# Antibody Fv edits against a bacterial pterin-4-alpha-carbinolamine dehydratase

The surface covered by this antibody Fv was largely acidic, spanning a helix with an exposed tyrosine, neighbouring strands and their loops. It belongs to a putative bacterial pterin-4-alpha-carbinolamine dehydratase. All structures were computer models, and their effects on binding were predicted, not measured.

Target sequence: MIKLTEKEIYSRLENYPDWEFYEDALHTDFEFENFKDCMSAMNRIAFECEALNHHPEWSNVYNTLDITLTTHDADGVTELDFKLLEAINKIVEVEE

Starting Fv: VH: EVQLVQSGAEVKKPGSSVKVSCKASGGTFRKYGYSWVRQAPGQGLEWMGGIGVKRDNTNYAQKFQGRVTITADESTSTAYMELSSLRSEDTAVYYCARGLTRKPKGFLSIFSWGQGTLVTVSS VL: NFMLTQPHSVSESPGKTVTISCTRSSGSISKGTVYWYQQRPGSAPTTVIYRNFFRASGVPDRFSGSIDSSSNSASLTISGLKTEDEADYYCQSADHRLQVAVFGGGTKLTVL

In silico complex, binder last:
């Protein structure tokens, strides 16, 4: 996978206002109504991760989910990270 | 487009407190972060602190830790900054600003600015 | 946390190009994103550049932002200078580890 430039990354992020780029990774966090909704979203995201063979760094505290996306083999953000970002956004829009 | 309307100018005595308000419109108040930035006469911009409304998470610049309190009221879409133990060097224009992103820590990405509130501290 | 250093003042003639630097004292400039604000006398700041490169709505395309990793700095470039560009300019970035915003000291731009 080819590492994207900062300019390419920020251009793509214009369509995703809930995401930021820093420290060579895409970052976001979401808050759900309750723990069950958060776990439901995480399970749906997990299936997308397996379909793409690409997995986030993430953590959950009660109803919050912090997500970091990067491609370790590329030492940065690639198109695969954006494919996963798009899948996550679609799932979270439905859950919220 | 978000609009941030701040409360009017205030004149305060040394040792007192001031509480400045910042009413937001044109967006979803609770999803954003808000920062407070001050500017003393003839000086630059100085970040004081910020708040993420949804999680009520705050962080303050070390210089103001212990004197500044930043809060938010979702029912009125209003952020507040209170500065205590006022001294003459606290005379400044105080700005509220909204972050670019819809994140609790989005106050770090300062984007939209209020009109400013002059606070004058004199005896 | 780090500091952002800007020149105190810069000046240039109408129609020319000026570049205002913003140098980060420690850690890479790429660790955070850089924002640029314009402040005319007596007015609130307004955002001109966000996320290093992007112009805010209504900002003329003669304003541009850039990053130079070798000098550990960000730059605001204004081409085709107009007298209306005379203002103070501030850069801002964040220390994400400490969750604080950091402003540069500001640069007074004079258009002669």

Numbering runs sequentially along each chain and follows no antibody scheme. Binder residues are marked heavy or light, and all others are the target's. Each step edited the parent sequence, meaning the best design up to that point.

## Step 1: light R51K

Light R51, in CDR-L2, lay against target Y10 and hydrogen-bonded to the W19 backbone. In predicted binding, lysine was a setback from the parent sequence. The variant could not be placed reliably on the target. Lysine keeps the charge, so arginine's flat, hydrogen-bonding guanidinium group probably mattered.

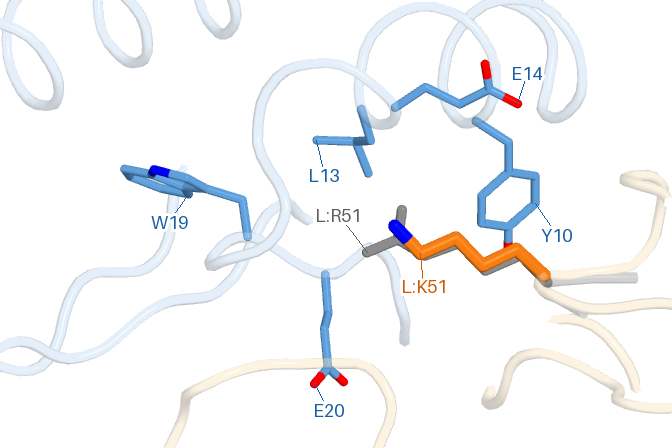
Light R51K near target Y10, W19 and E20, with the old side chain gray, the new one orange and target residues blue. In every panel, a dashed line is a polar contact in that particular model; only those that persist from model to model count as bonds in the text.

## Step 2: light K31M

Light K31, in CDR-L1, rested on target E23. Benchmarked against the parent sequence, the methionine variant ranked equally for predicted binding and was not kept. Methionine also rested on E23, suggesting that this contact needed no positive charge.

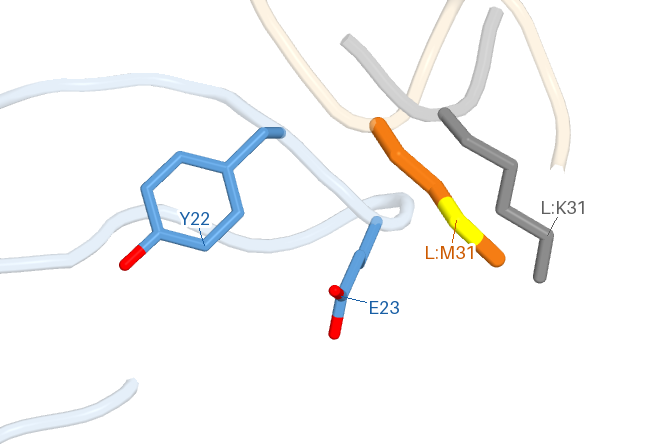
Light K31M beside target Y22 and E23.

## Step 3: heavy R55N

Heavy R55, in CDR-H2, formed salt bridges with target D29 and D66 and packed against D29 and T64. Predicted affinity for the asparagine variant stayed about the same. A backbone hydrogen bond to E31 replaced those contacts, and heavy K103 lost its contact with D18. The salt bridges may have barely repaid the cost of shedding water.

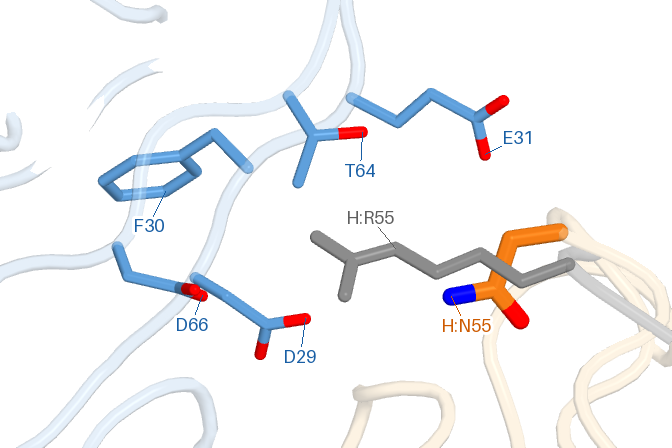
Heavy R55N with target D29, E31, T64 and D66.

## Step 4: light F53M

Light F53, in CDR-L2, covered E6, K7 and Y10 on the target helix. With methionine, modelled binding held steady. Only the E6 contact survived, while heavy R55 reached E31 and heavy K103 traded D18 for E20. These shifts may have offset the lost packing.

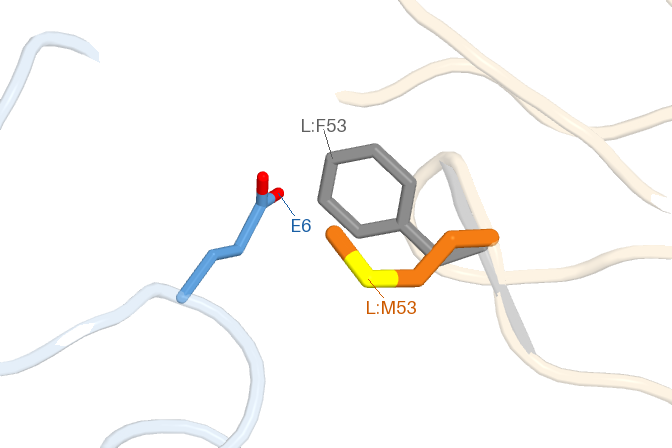
Light F53M near target E6, with the old binder superimposed on the new pose.

## Step 5: heavy T101L

Heavy T101, in CDR-H3, hydrogen-bonded to target E20. The leucine variant showed essentially unchanged predicted binding. Leucine packed against E20, heavy R102 gained a salt bridge with E96, and heavy K103 exchanged D18 for D29. Light R51 left Y10 and gained a hydrogen bond to the L13 backbone. The rearrangement possibly compensated for the missing hydroxyl.

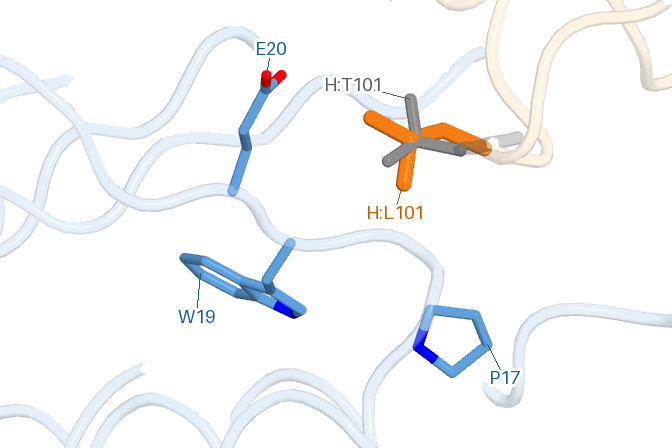
Heavy T101L with target P17, W19 and E20.

## Step 6: light F54R

Light F54, in CDR-L2, lay across target Y10 and S11. Swapping in arginine was predicted to leave a weaker binder. No dependable pose emerged. Despite the target's acidity, this patch of helix seemed to prefer a nonpolar ring to a positive charge.

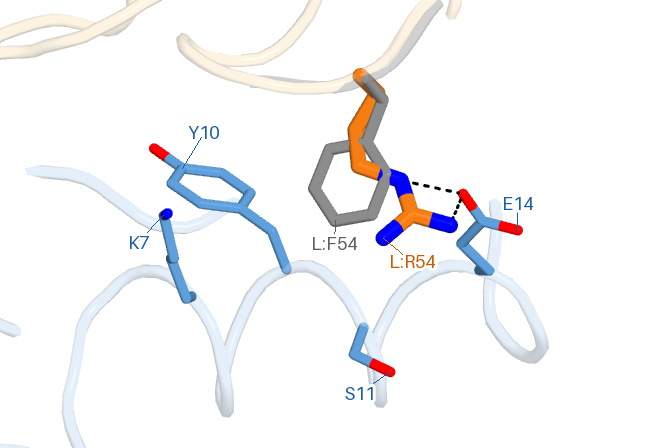
Light F54R beside target K7, Y10, S11 and E14.

## Step 7: light R51L

Leucine replaced light R51, the partner of target Y10 and the W19 backbone. In computed binding, this was a loss relative to the parent sequence. The binding geometry was uncertain. Since neither lysine nor leucine could stand in, the site likely needed arginine's combination of reach, shape and hydrogen-bond donors.

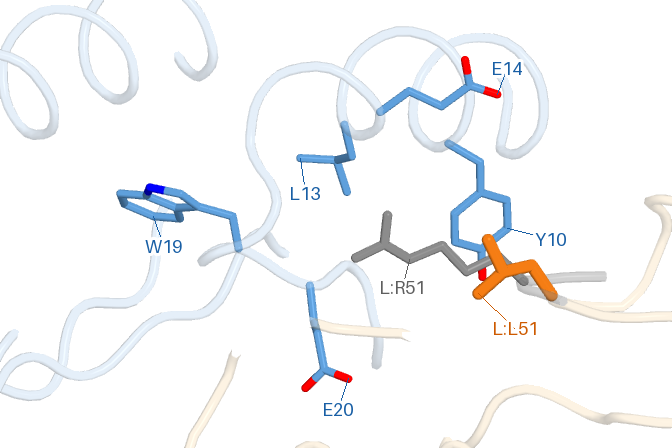
Light R51L near target Y10, W19 and E20.

## Step 8: heavy K54F

Heavy K54, in CDR-H2, leaned on target E31. Against the parent sequence, the phenylalanine variant ranked about level for predicted binding. The ring kept that contact, heavy R30 gained a salt bridge with E31, and light K31 lost touch with E23. Lysine's charge appeared dispensable here.

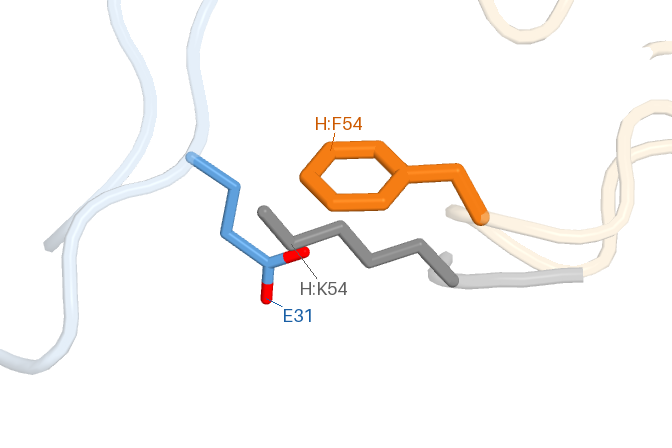
Heavy K54F next to target E31.

## Step 9: light F54H

Histidine replaced the light F54 ring that covered target Y10 and S11. Predicted affinity went down. The model gave no trustworthy placement, but histidine is smaller and more polar, so aromatic character alone was apparently insufficient. Both replacements here pointed to a need for hydrophobic packing.

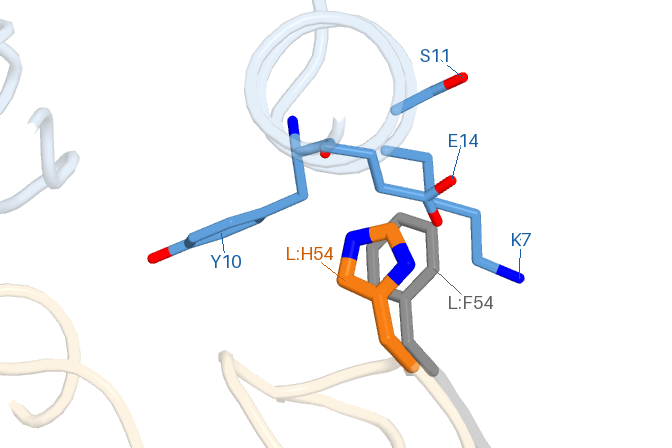
Light F54H with target K7, Y10, S11 and E14.

## Step 10: heavy R55T

Threonine replaced heavy R55, which bridged to target D29 and D66 and touched T64. With this edit, predicted binding held about even. Threonine only grazed E31. Like asparagine, it suggested that those salt bridges contributed little overall.

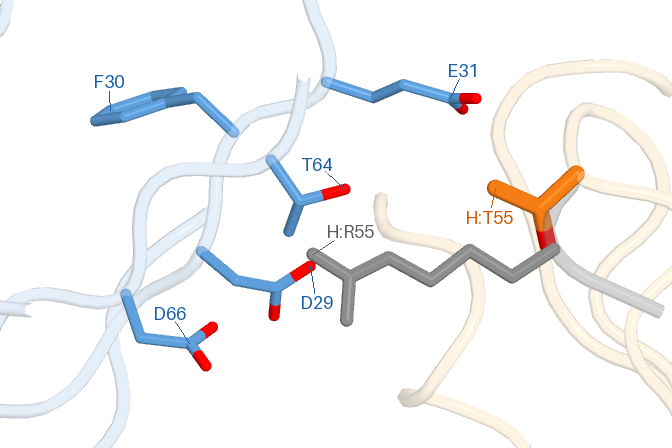
Heavy R55T near target D29, E31, T64 and D66.

## Step 11: light T33M

Light T33, in CDR-L1, sat against target Y10. The methionine variant showed reduced binding in the prediction. Its pose was unresolved, though a longer side chain could plausibly have crowded Y10. The starting Fv remained the parent sequence.

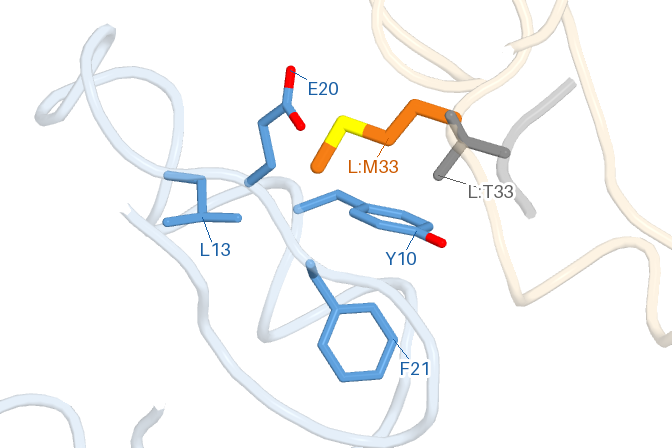
Light T33M with target Y10, L13, E20 and F21.

## Step 12: light G32N

Light G32, in CDR-L1, had no consistent contact with the target. Swapping in asparagine gave a stronger predicted binder, and the edit was carried forward. The new residue merely brushed target E23, too little to explain the gain. Replacing a flexible glycine may have steadied the loop.

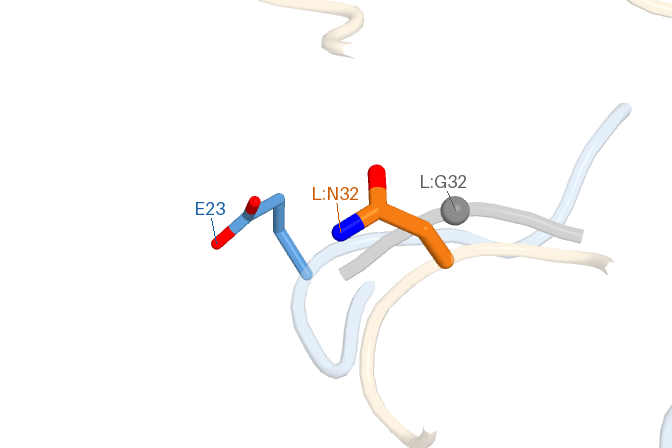
Light G32N beside target E23.

## Step 13: heavy K103T

In the new parent sequence, heavy K103 of CDR-H3 touched target D18 and E20. In terms of predicted binding, threonine was a large improvement, and it was retained. It packed against D18 and W19, and heavy P104 regained contact with D29. A short, branched side chain probably seated the loop better than a long lysine, even among acidic neighbours.

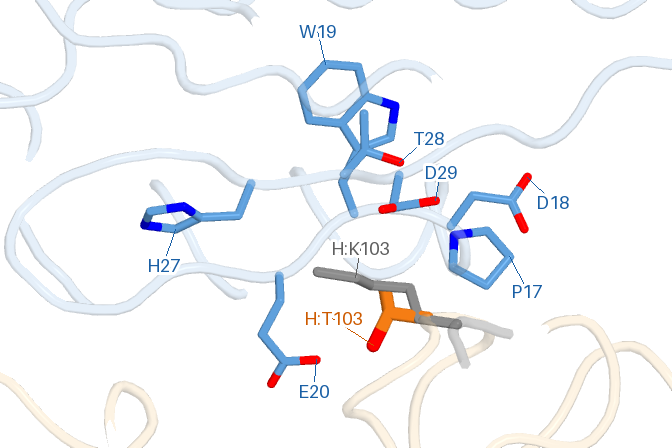
Heavy K103T with target D18, W19, E20 and D29.

## Step 14: heavy K54P

Heavy K54 now made only glancing contact with target E31. Compared with the parent sequence, the proline variant ranked about the same for computed binding and was set aside. Proline made no lasting contact, and heavy R55 lost its bridge to D66. This again implied that the tip of CDR-H2 contributed little.

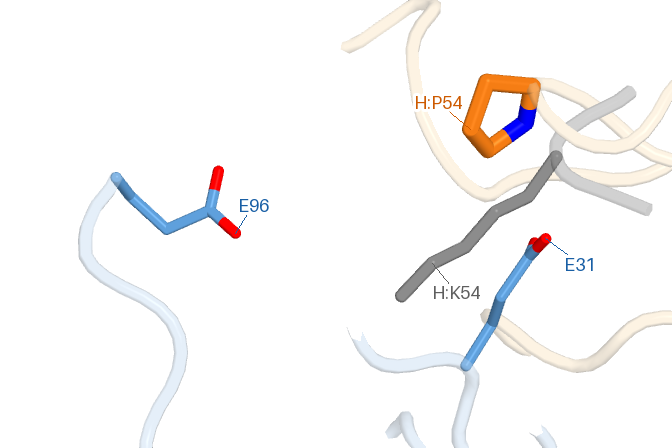
Heavy K54P near target E31 and E96.

## Step 15: heavy R102G

Heavy R102, in CDR-H3, packed against target P17 and D18, formed a salt bridge with D18 and shared a backbone-to-backbone hydrogen bond with P17. Predicted affinity for the glycine variant fell sharply, so arginine stayed. Only the backbone bond persisted, and heavy T103 lost D18 as well. The side chain likely anchored the loop, and glycine's flexibility may have compounded its loss.

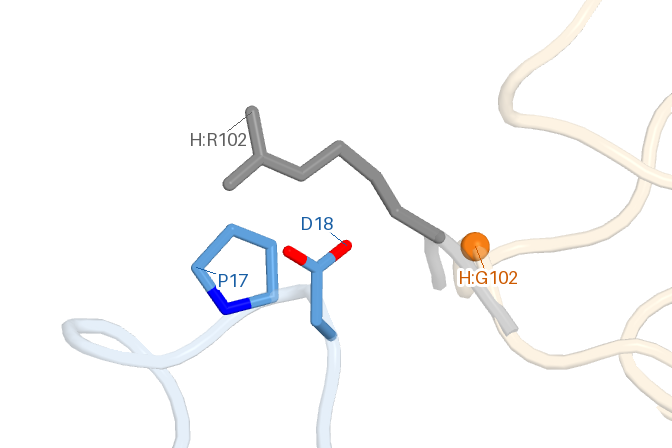
Heavy R102G beside target P17 and D18.

## Step 16: light T33A

Alanine replaced light T33, which still rested on target Y10. With this edit, modelled binding improved greatly, and it was kept. Alanine held the Y10 contact, while light N32 gained a hydrogen bond to E23 and light R51 a salt bridge with E20. Read alongside methionine, this suggested a tight space where a smaller residue let its neighbours engage.

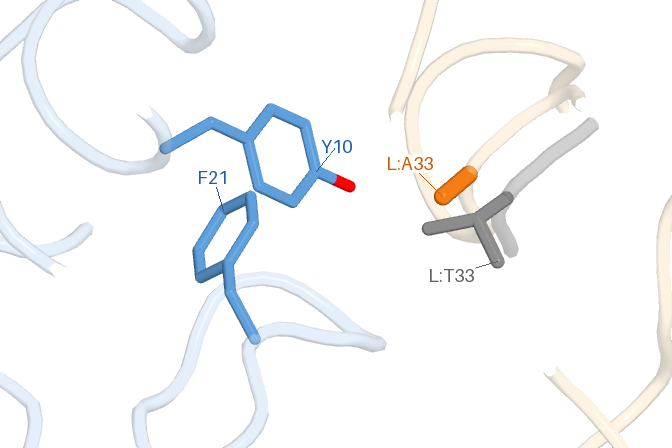
Light T33A with target Y10 and F21.

## Light G32N/T33A with heavy K103T

The best design combined these three edits and ranked far above the starting Fv for predicted binding, with a confidently modelled interface.

Final Fv: VH: EVQLVQSGAEVKKPGSSVKVSCKASGGTFRKYGYSWVRQAPGQGLEWMGGIGVKRDNTNYAQKFQGRVTITADESTSTAYMELSSLRSEDTAVYYCARGLTRTPKGFLSIFSWGQGTLVTVSS VL: NFMLTQPHSVSESPGKTVTISCTRSSGSISKNAVYWYQQRPGSAPTTVIYRNFFRASGVPDRFSGSIDSSSNSASLTISGLKTEDEADYYCQSADHRLQVAVFGGGTKLTVL

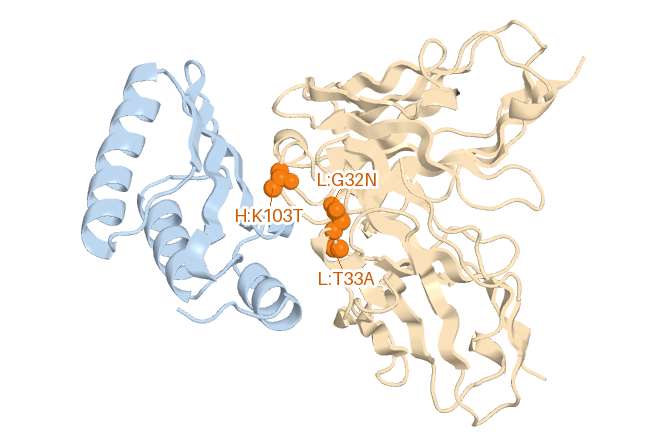
The final complex, with the target pale blue, the binder pale orange and the side chains that differ from the start as orange spheres.

## What the target wanted from a binder

At the target helix, the predictions favored a close fit around Y10: arginine at light 51, phenylalanine at light 54 and a small alanine at light 33. Asparagine was preferred to glycine at light 32, within reach of E23. Along target P17 to W19, they favored arginine at heavy 102 beside a compact threonine at heavy 103.

Heavy 54, 55 and 101 and light 31 and 53 tolerated the replacements tried, without gain. The changes to avoid were bulk at light 33, polar or charged residues at light 54, and loss of the arginine at light 51 or heavy 102. Acidic as this surface was, the predictions favored positive charge only at particular sites, where the side chain's shape also appeared to fit.